A nanobody against 2-C-methyl-D-erythritol 2,4-cyclodiphosphate synthase

The starting design is a 125-residue nanobody that sits with its CDR2 and CDR3 loops against a loop-rich patch of 2-C-methyl-D-erythritol 2,4-cyclodiphosphate synthase from Verminephrobacter eiseniae. All structures and binding effects here are computed, and only experiments could confirm them.

Target sequence: MNLRIGEGWDVHALVPGRRLVIGGVELEHPMGLGLLGHSDADVLLHAITDALLGAAALGDIGRHFPDTDAAFRAADSRLLLAEAARRVRAAGYEIGNIDSTVVAQAPRLAAHIPAMRLAIARALGVDQGQVNVKAKTAEGLGPVGQNLAIEARAVALICATPGAGAIGPAAQRVSSAWSGSGA

Starting design: DVQLVESGGGLVQPGGSLRLSCAASGFTIRLYVMGWFRQAPGKEREFIGAIWPVDSYTYYADSEQGRFTISRDNSKNTLYLQMNSLRPEDTAVYYCAKIKRVPKGFQKPNPDNYWGQGTLVTVSS

Folding the sequences together gives this model.
Amino acid sequence: MNLRIGEGWDVHALVPGRRLVIGGVELEHPMGLGLLGHSDADVLLHAITDALLGAAALGDIGRHFPDTDAAFRAADSRLLLAEAARRVRAAGYEIGNIDSTVVAQAPRLAAHIPAMRLAIARALGVDQGQVNVKAKTAEGLGPVGQNLAIEARAVALICATPGAGAIGPAAQRVSSAWSGSGA
Amino acid sequence: DVQLVESGGGLVQPGGSLRLSCAASGFTIRLYVMGWFRQAPGKEREFIGAIWPVDSYTYYADSEQGRFTISRDNSKNTLYLQMNSLRPEDTAVYYCAKIKRVPKGFQKPNPDNYWGQGTLVTVSS
Repeated sequence: MNLRIGEGWDVHALVPGRRLVIGGVELEHPMGLGLLGHSDADVLLHAITDALLGAAALGDIGRHFPDTDAAFRAADSRLLLAEAARRVRAAGYEIGNIDSTVVAQAPRLAAHIPAMRLAIARALGVDQGQVNVKAKTAEGLGPVGQNLAIEARAVALICATPGAGAIGPAAQRVSSAWSGSGA
Repeated sequence: DVQLVESGGGLVQPGGSLRLSCAASGFTIRLYVMGWFRQAPGKEREFIGAIWPVDSYTYYADSEQGRFTISRDNSKNTLYLQMNSLRPEDTAVYYCAKIKRVPKGFQKPNPDNYWGQGTLVTVSS
């Protein structure tokens, strides 16, 4: 079985004077706060990016998109996610599914989850049914619960194609063999 | 014990520049939101700006028009306020603070902040 898993985690400080973008969706924080970082600081997309790169053993987001490179400074994290997906596919993998969690005391995220799933699916070139987003508070506890930070976690499943990088017309999957080979 | 000691105040002519220092002891300034406030004679202590841990993110009061810059030197555990284009209305006692209430209330001169004793800046002809 040619399945691989990757895990990603990211945290960004909440500060005044910054936009709040999570999962590709711009939100308004009730205290007027946004996430601090060199890009748009989209903590969820960064965690998913790390999960995909990790699953393919390609390192992490910082290795691929360093904040010292002007091409990526202030970048839209949806573009970084799309490029990570391209690099994972170039390495000979298909994207299976993504599960994720955003931990934020505020704002309330539930109404925005469908838009986040759509934005992630579009950036990855996958179906929305392959992307899940969960939202949690920290119950008022710790830095996230005190509105000092927002964090996210993600897990990605990817699959190597048979023949490792052979995705051309000669590469055939034998999936139809599963339906009647017991004879 | 937490201590904050401001220095660098004095008399300066309008249009001049001054750099204030705040030497901290008893804690590591890199780990906390640190701020500058000032108090003109007969007025309430007012927020100038603050610097966040990591990345040295700075945030200034809306009334500030880019004349002041907050920085820190983590190796010296020291906070700075660079003041340019000084005006007579900048005359005040300047205080550094270890800000205790974040993310909300950091702009208020809360008594439970850790405060220095202040340094007087006089802008006069």

Numbering runs sequentially along each chain and follows no antibody scheme. In the binder's CDR2, Trp52 lies against target Val15 and Pro16, and Tyr59 against Pro16 and Gly17. Binder Tyr57 contacts target Val15, Arg18 and Leu36 and hydrogen-bonds to the Pro16 backbone. In CDR3, Val102 meets target Leu148, Pro103 meets Leu33 and Asn147, Lys104 rests on Met31, and Phe106 leans on Pro16. Each new design is made from the best so far, called the working design.

Design 1. Compared with the working design, p.Tyr57Ser + p.Pro103Leu in the binder produces about equivalent predicted binding. Ser57 only grazes target Val15 and Pro16, without the tyrosine's packing or hydrogen bond. Leu103 trades the proline's seat on target Leu33 and Asn147 for glancing contacts. The pose shifts: binder Tyr59 and Phe106 leave Pro16, while binder Trp52, Pro53 and Asp55 find target Leu33, Leu148 and Val15, respectively. These gains may offset the losses. Neither mutation is kept.

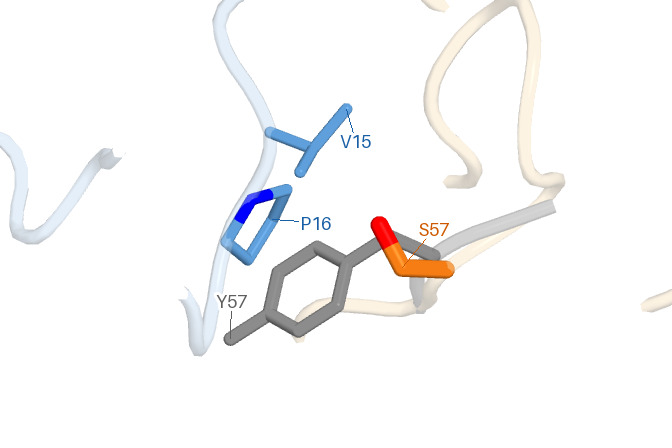
The p.Tyr57Ser site beside target Val15 and Pro16 (blue), with the old side chain gray, the new one orange, and the old binder laid onto the new pose. Each close-up shows one of several predicted models, with close polar atoms joined by dashes; the text follows the consensus of the predictions, so the two can differ.

Design 2. The binder with p.Ile29Leu + p.Asp55Glu is predicted to outbind the working design. Position 29, in CDR1, has no steady target contact before or after. In CDR2, Asp55 only brushes target Leu36 and His38, whereas Glu55 settles against Leu36. Glutamate's extra methylene plausibly supplies reach and some nonpolar surface at the same charge, though the effects of the two mutations cannot be separated. Both enter the working design.

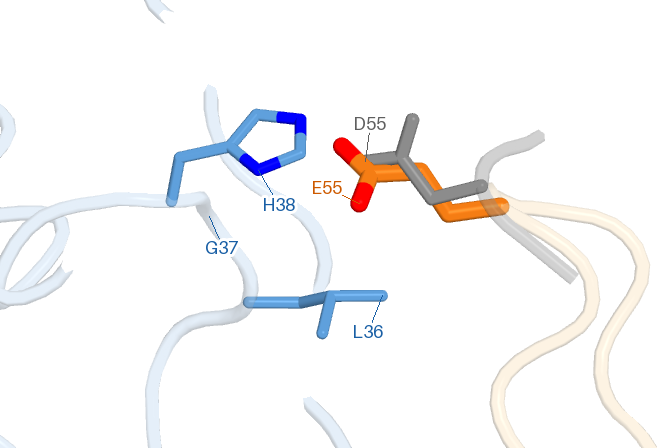
The p.Asp55Glu site with target Leu36, Gly37 and His38.

Design 3. The pair p.Arg30Ser + p.Pro103Thr is likely a setback for predicted binding. Neither residue at CDR1 position 30 holds a target contact. In the working design, Pro103 fits against target Leu33, Asn147 and Leu148, while Thr103 merely skims Met31. New contacts elsewhere, including a hydrogen bond from binder Trp52 to the target's Leu14 backbone, apparently do not compensate. Lost proline packing is a plausible cause, but this pair does not isolate it. Both mutations are dropped.

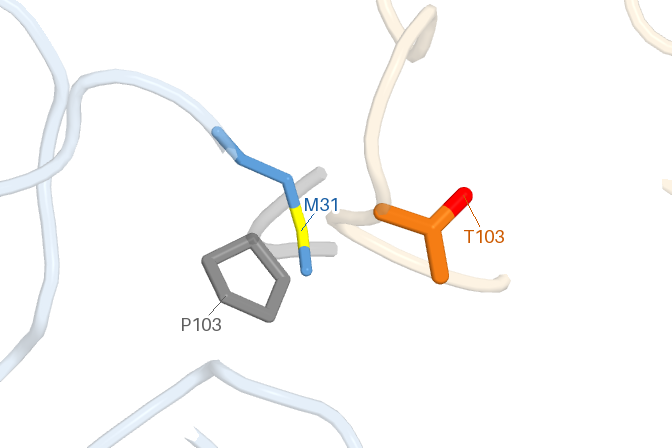
The p.Pro103Thr site near target Met31, with the old binder superposed on the new pose.

Design 4. Against the working design, p.Val54Ile + p.Tyr57Trp produces far looser predicted binding. Beforehand, binder Val54 sits against target Ala13 and Leu36, and Tyr57 both packs and hydrogen-bonds nearby. The mutant cannot be placed reliably, so its contacts are unknown. Both substitutions add bulk around target Leu36, which suggests crowding, although either could be responsible alone. The working design stands.

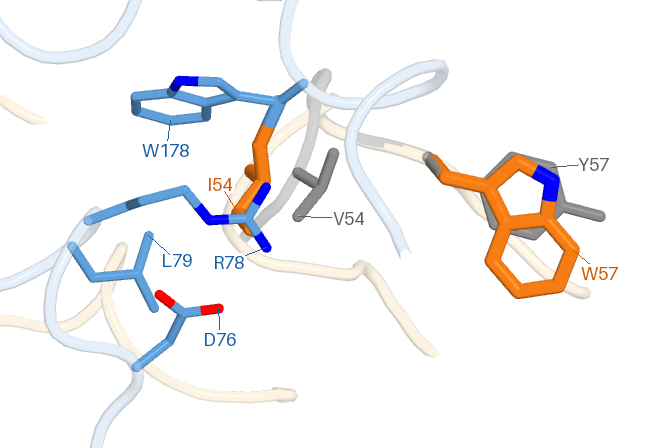
The p.Val54Ile + p.Tyr57Trp sites with target Asp76, Arg78, Leu79 and Trp178, the old binder laid onto the new pose.

Design 5. The binder with p.Trp52Phe is predicted to underperform the working design. Tryptophan spans target Val15 and Pro16, while phenylalanine keeps Pro16 but loses Val15. With only this residue changed, the result suggests that an aromatic ring alone is insufficient and that the broader indole covers this nonpolar stretch better. Trp52 stays.

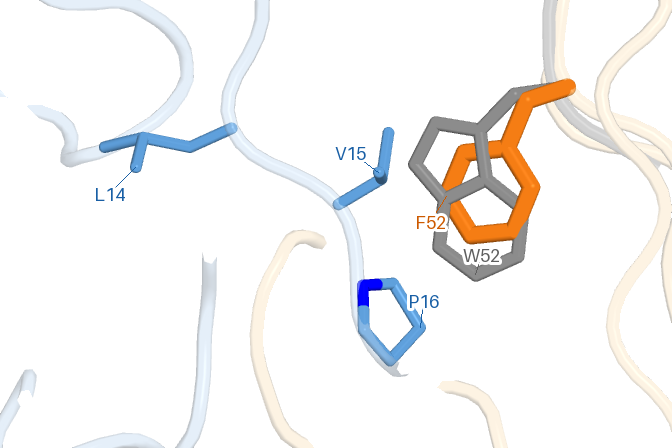
The p.Trp52Phe site beside target Leu14, Val15 and Pro16.

Design 6. The combination p.Pro103Thr + p.Asn110Asp is a predicted setback. Thr103 again gives up target Leu33, Asn147 and Leu148 for a faint touch on Met31. Binder position 110 acquires a negative charge but has no steady target contact in either form. Hydrogen bonds appear from binder Trp52 to the target's Leu14 backbone and from Glu55 to target His38, yet they do not rescue the design. Neither mutation is carried forward.

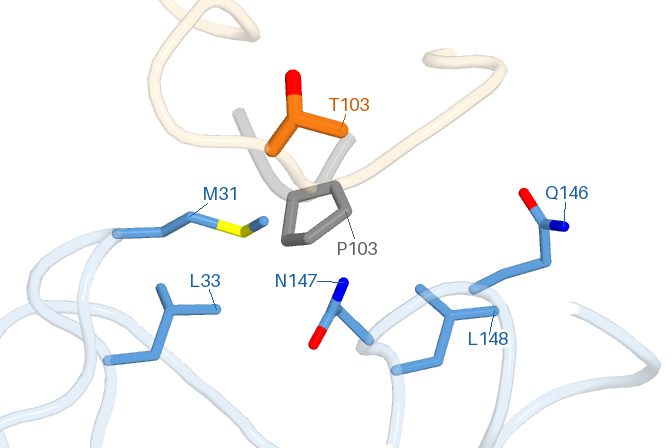
The p.Pro103Thr site among target Met31, Leu33, Gln146, Asn147 and Leu148.

Design 7. Relative to the working design, p.Tyr57Trp + p.Pro103Lys produces much looser computed binding. No dependable pose emerges, so there are no new contacts to explain the result. Tryptophan lacks the hydroxyl of Tyr57 and may fit poorly among target Val15, Arg18 and Leu36. Lysine puts a flexible, charged chain where a compact ring met target Leu33 and Leu148. Trp57 also features in design 4, but has a companion mutation both times. The pair is discarded.

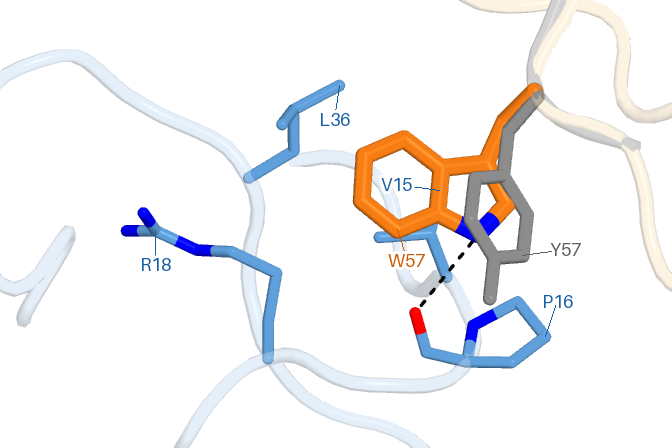
The p.Tyr57Trp site with target Val15, Pro16, Arg18 and Leu36, the old binder overlaid on the new pose.

Design 8. The binder with p.Glu55Lys + p.Pro103Thr is expected to underperform the working design by a wide margin. Lys55 reverses the charge and exchanges packing against target Leu36 for a hydrogen bond to His38. Thr103 only brushes target Met31 and Asn147. The drop is steeper than in designs 3 and 6, which hints at an added cost from lysine, perhaps through the lost Leu36 contact. The working design is unchanged.

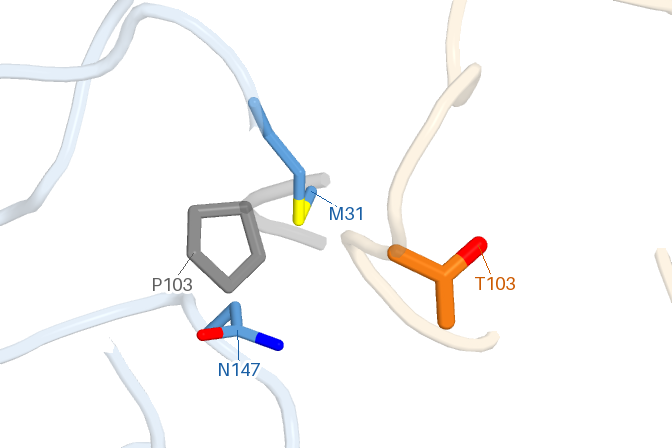
The p.Pro103Thr site near target Met31 and Asn147, with the old binder placed onto the new pose.

Design 9. The pair p.Lys104Trp + p.Phe106Arg is likely a large setback for modelled binding. Trp104 keeps the lysine's contact with target Met31 and adds Val15, Pro16 and Leu33. However, Arg106 has no steady contact where phenylalanine lay on target Pro16. Binder Val54, Tyr57 and Val102 also lose target Ala13, Arg18 and Leu148, respectively, despite new hydrogen bonds elsewhere. The missing phenyl ring, disruption by the bulky tryptophan, or both may be responsible. Neither mutation is kept.

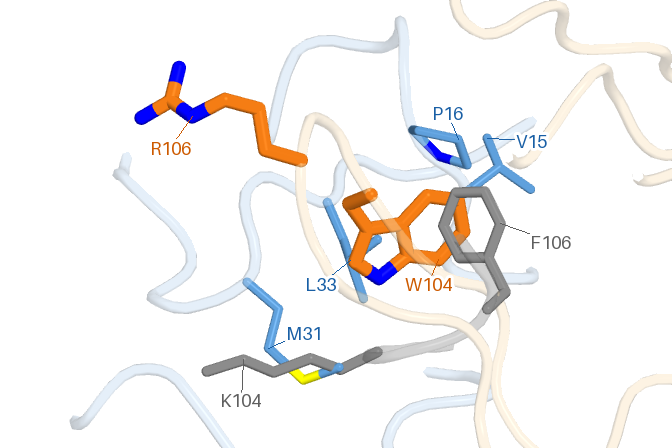
The p.Lys104Trp + p.Phe106Arg sites with target Val15, Pro16, Met31 and Leu33, the old binder laid onto the new pose.

Design 10. Compared with the working design, p.Glu55Arg + p.Pro103Thr produces looser predicted binding. Thr103 again loses the proline's packing and scarcely reaches target Met31. Arg55 stays against target Leu36 and also hydrogen-bonds to His38. The loss is milder than with lysine in design 8, although both residues are positive, so contact with Leu36 may matter more at position 55 than charge does. Both mutations are set aside.

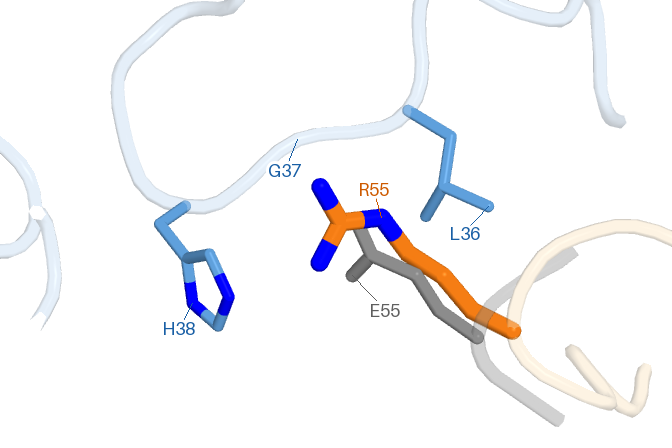
The p.Glu55Arg site beside target Leu36, Gly37 and His38.

Design 11. The binder with p.Pro103Thr alone is predicted to underperform the working design. Close contact with target Leu33, Asn147 and Leu148 gives way to light touches on Met31 and Asn147, and binder Phe106 comes off target Pro16. Binder Trp52 and Val102 gain hydrogen bonds to the target backbone without making up the difference. This isolates threonine as costly, possibly because proline both supplies nonpolar surface and restrains the shape of CDR3. It could account for much of the loss in designs 3, 6 and 10. Pro103 stays.

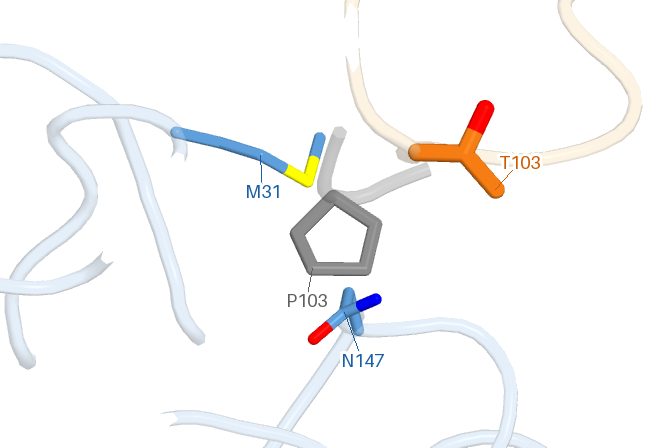
The p.Pro103Thr site with target Met31 and Asn147, the old binder superposed on the new pose.

Design 12. The pair p.Tyr59Thr + p.Val102Tyr is predicted to be a major setback. In the working design, Tyr59 covers target Pro16 and Gly17, and Val102 meets target Leu148. The mutant has no trustworthy placement. Threonine may be too short to replace the ring, or tyrosine too large for the valine's place, but the cause remains unresolved. Both mutations are dropped.

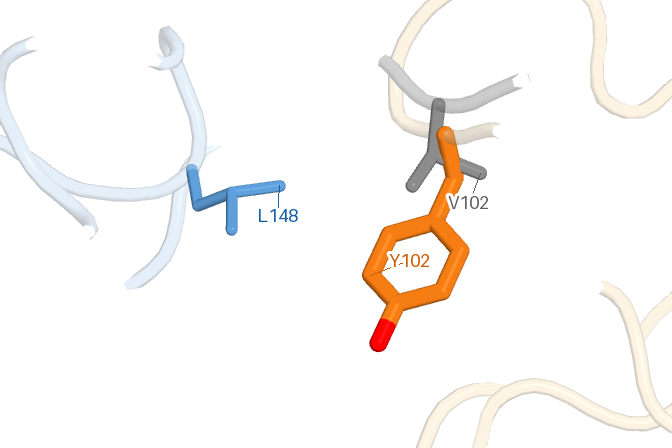
The p.Val102Tyr site with target Leu148.

Design 13. Against the working design, p.Arg101Leu produces tighter predicted binding. Arg101 has no steady target contact, whereas Leu101 nestles against target Met31, Asn147 and Leu148. A branched nonpolar side chain probably suits this methionine and leucine surface better than a charged one. The pose shifts, and binder Trp52 gains the hydrogen bond to the target's Leu14 backbone. Binder Tyr57, Tyr59 and Val102 release target Arg18, Gly17 and Leu148, respectively, so those contacts appear dispensable in this pose. Leu101 joins the working design.

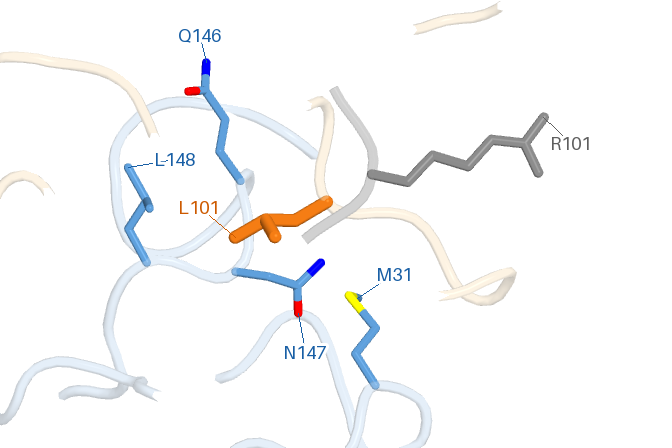
The p.Arg101Leu site among target Met31, Gln146, Asn147 and Leu148, with the old binder laid onto the new pose.

Design 14. The binder with p.Tyr32Asn + p.Asn110Ser is predicted to outbind the working design. Neither CDR1 position 32 nor CDR3 position 110 makes a steady target contact before or after, so the contacts do not explain the gain. An indirect effect on loop shape is possible, and neither mutation can be credited separately. Both are kept.

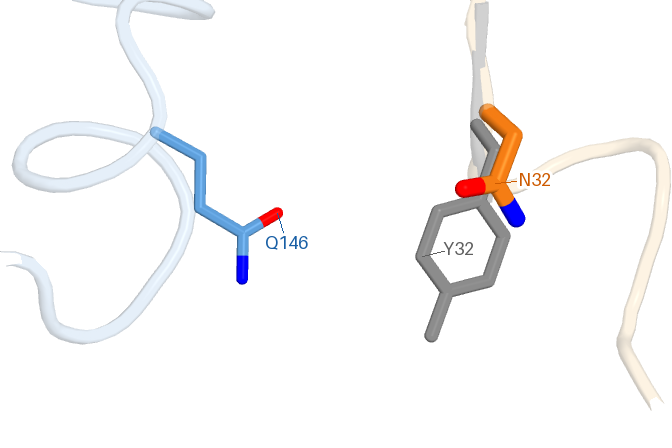
The p.Tyr32Asn site with target Gln146.

Design 14 is the best overall. It carries p.Ile29Leu + p.Tyr32Asn + p.Asp55Glu + p.Arg101Leu + p.Asn110Ser and is predicted to bind far better than the starting design, with moderate confidence in its modelled interface.

Final design: DVQLVESGGGLVQPGGSLRLSCAASGFTLRLNVMGWFRQAPGKEREFIGAIWPVESYTYYADSEQGRFTISRDNSKNTLYLQMNSLRPEDTAVYYCAKIKLVPKGFQKPSPDNYWGQGTLVTVSS

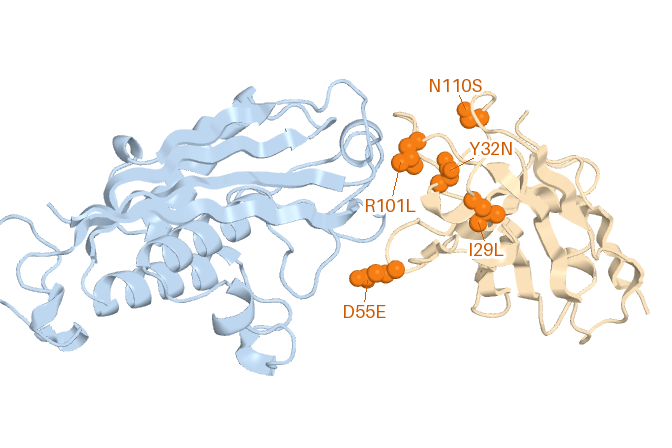
The whole final complex, with the target pale blue, the binder pale orange, and side chains that differ from the start as orange spheres.

The predictions favor aromatic side chains gathered around the target's Val15 and Pro16. In the final design, binder Trp52 and Tyr57 cover both and hydrogen-bond to the backbone of target Leu14 and Pro16, respectively. Binder Tyr59 and Phe106 also rest on Pro16, with Phe106 reaching target Leu33. Aliphatic residues complete the interface: Val54 against target Ala13 and Leu36, and Leu101, the only gain traced to a single mutation, against target Asn147.

The predictions also favor proline over threonine at binder position 103 and, more tentatively, a residue at 55 that can lie against target Leu36, although neither position is among the final design's main contacts. They disfavor shrinking Trp52 to phenylalanine. On the weaker evidence of paired mutations, they also disfavor added bulk at 54 and 57, lysine at 55 or 103, Thr59 with Tyr102, and Trp104 with Arg106. New hydrogen bonds appear in better and worse designs alike, so they seem a poor trade for well-fitted nonpolar packing on this surface.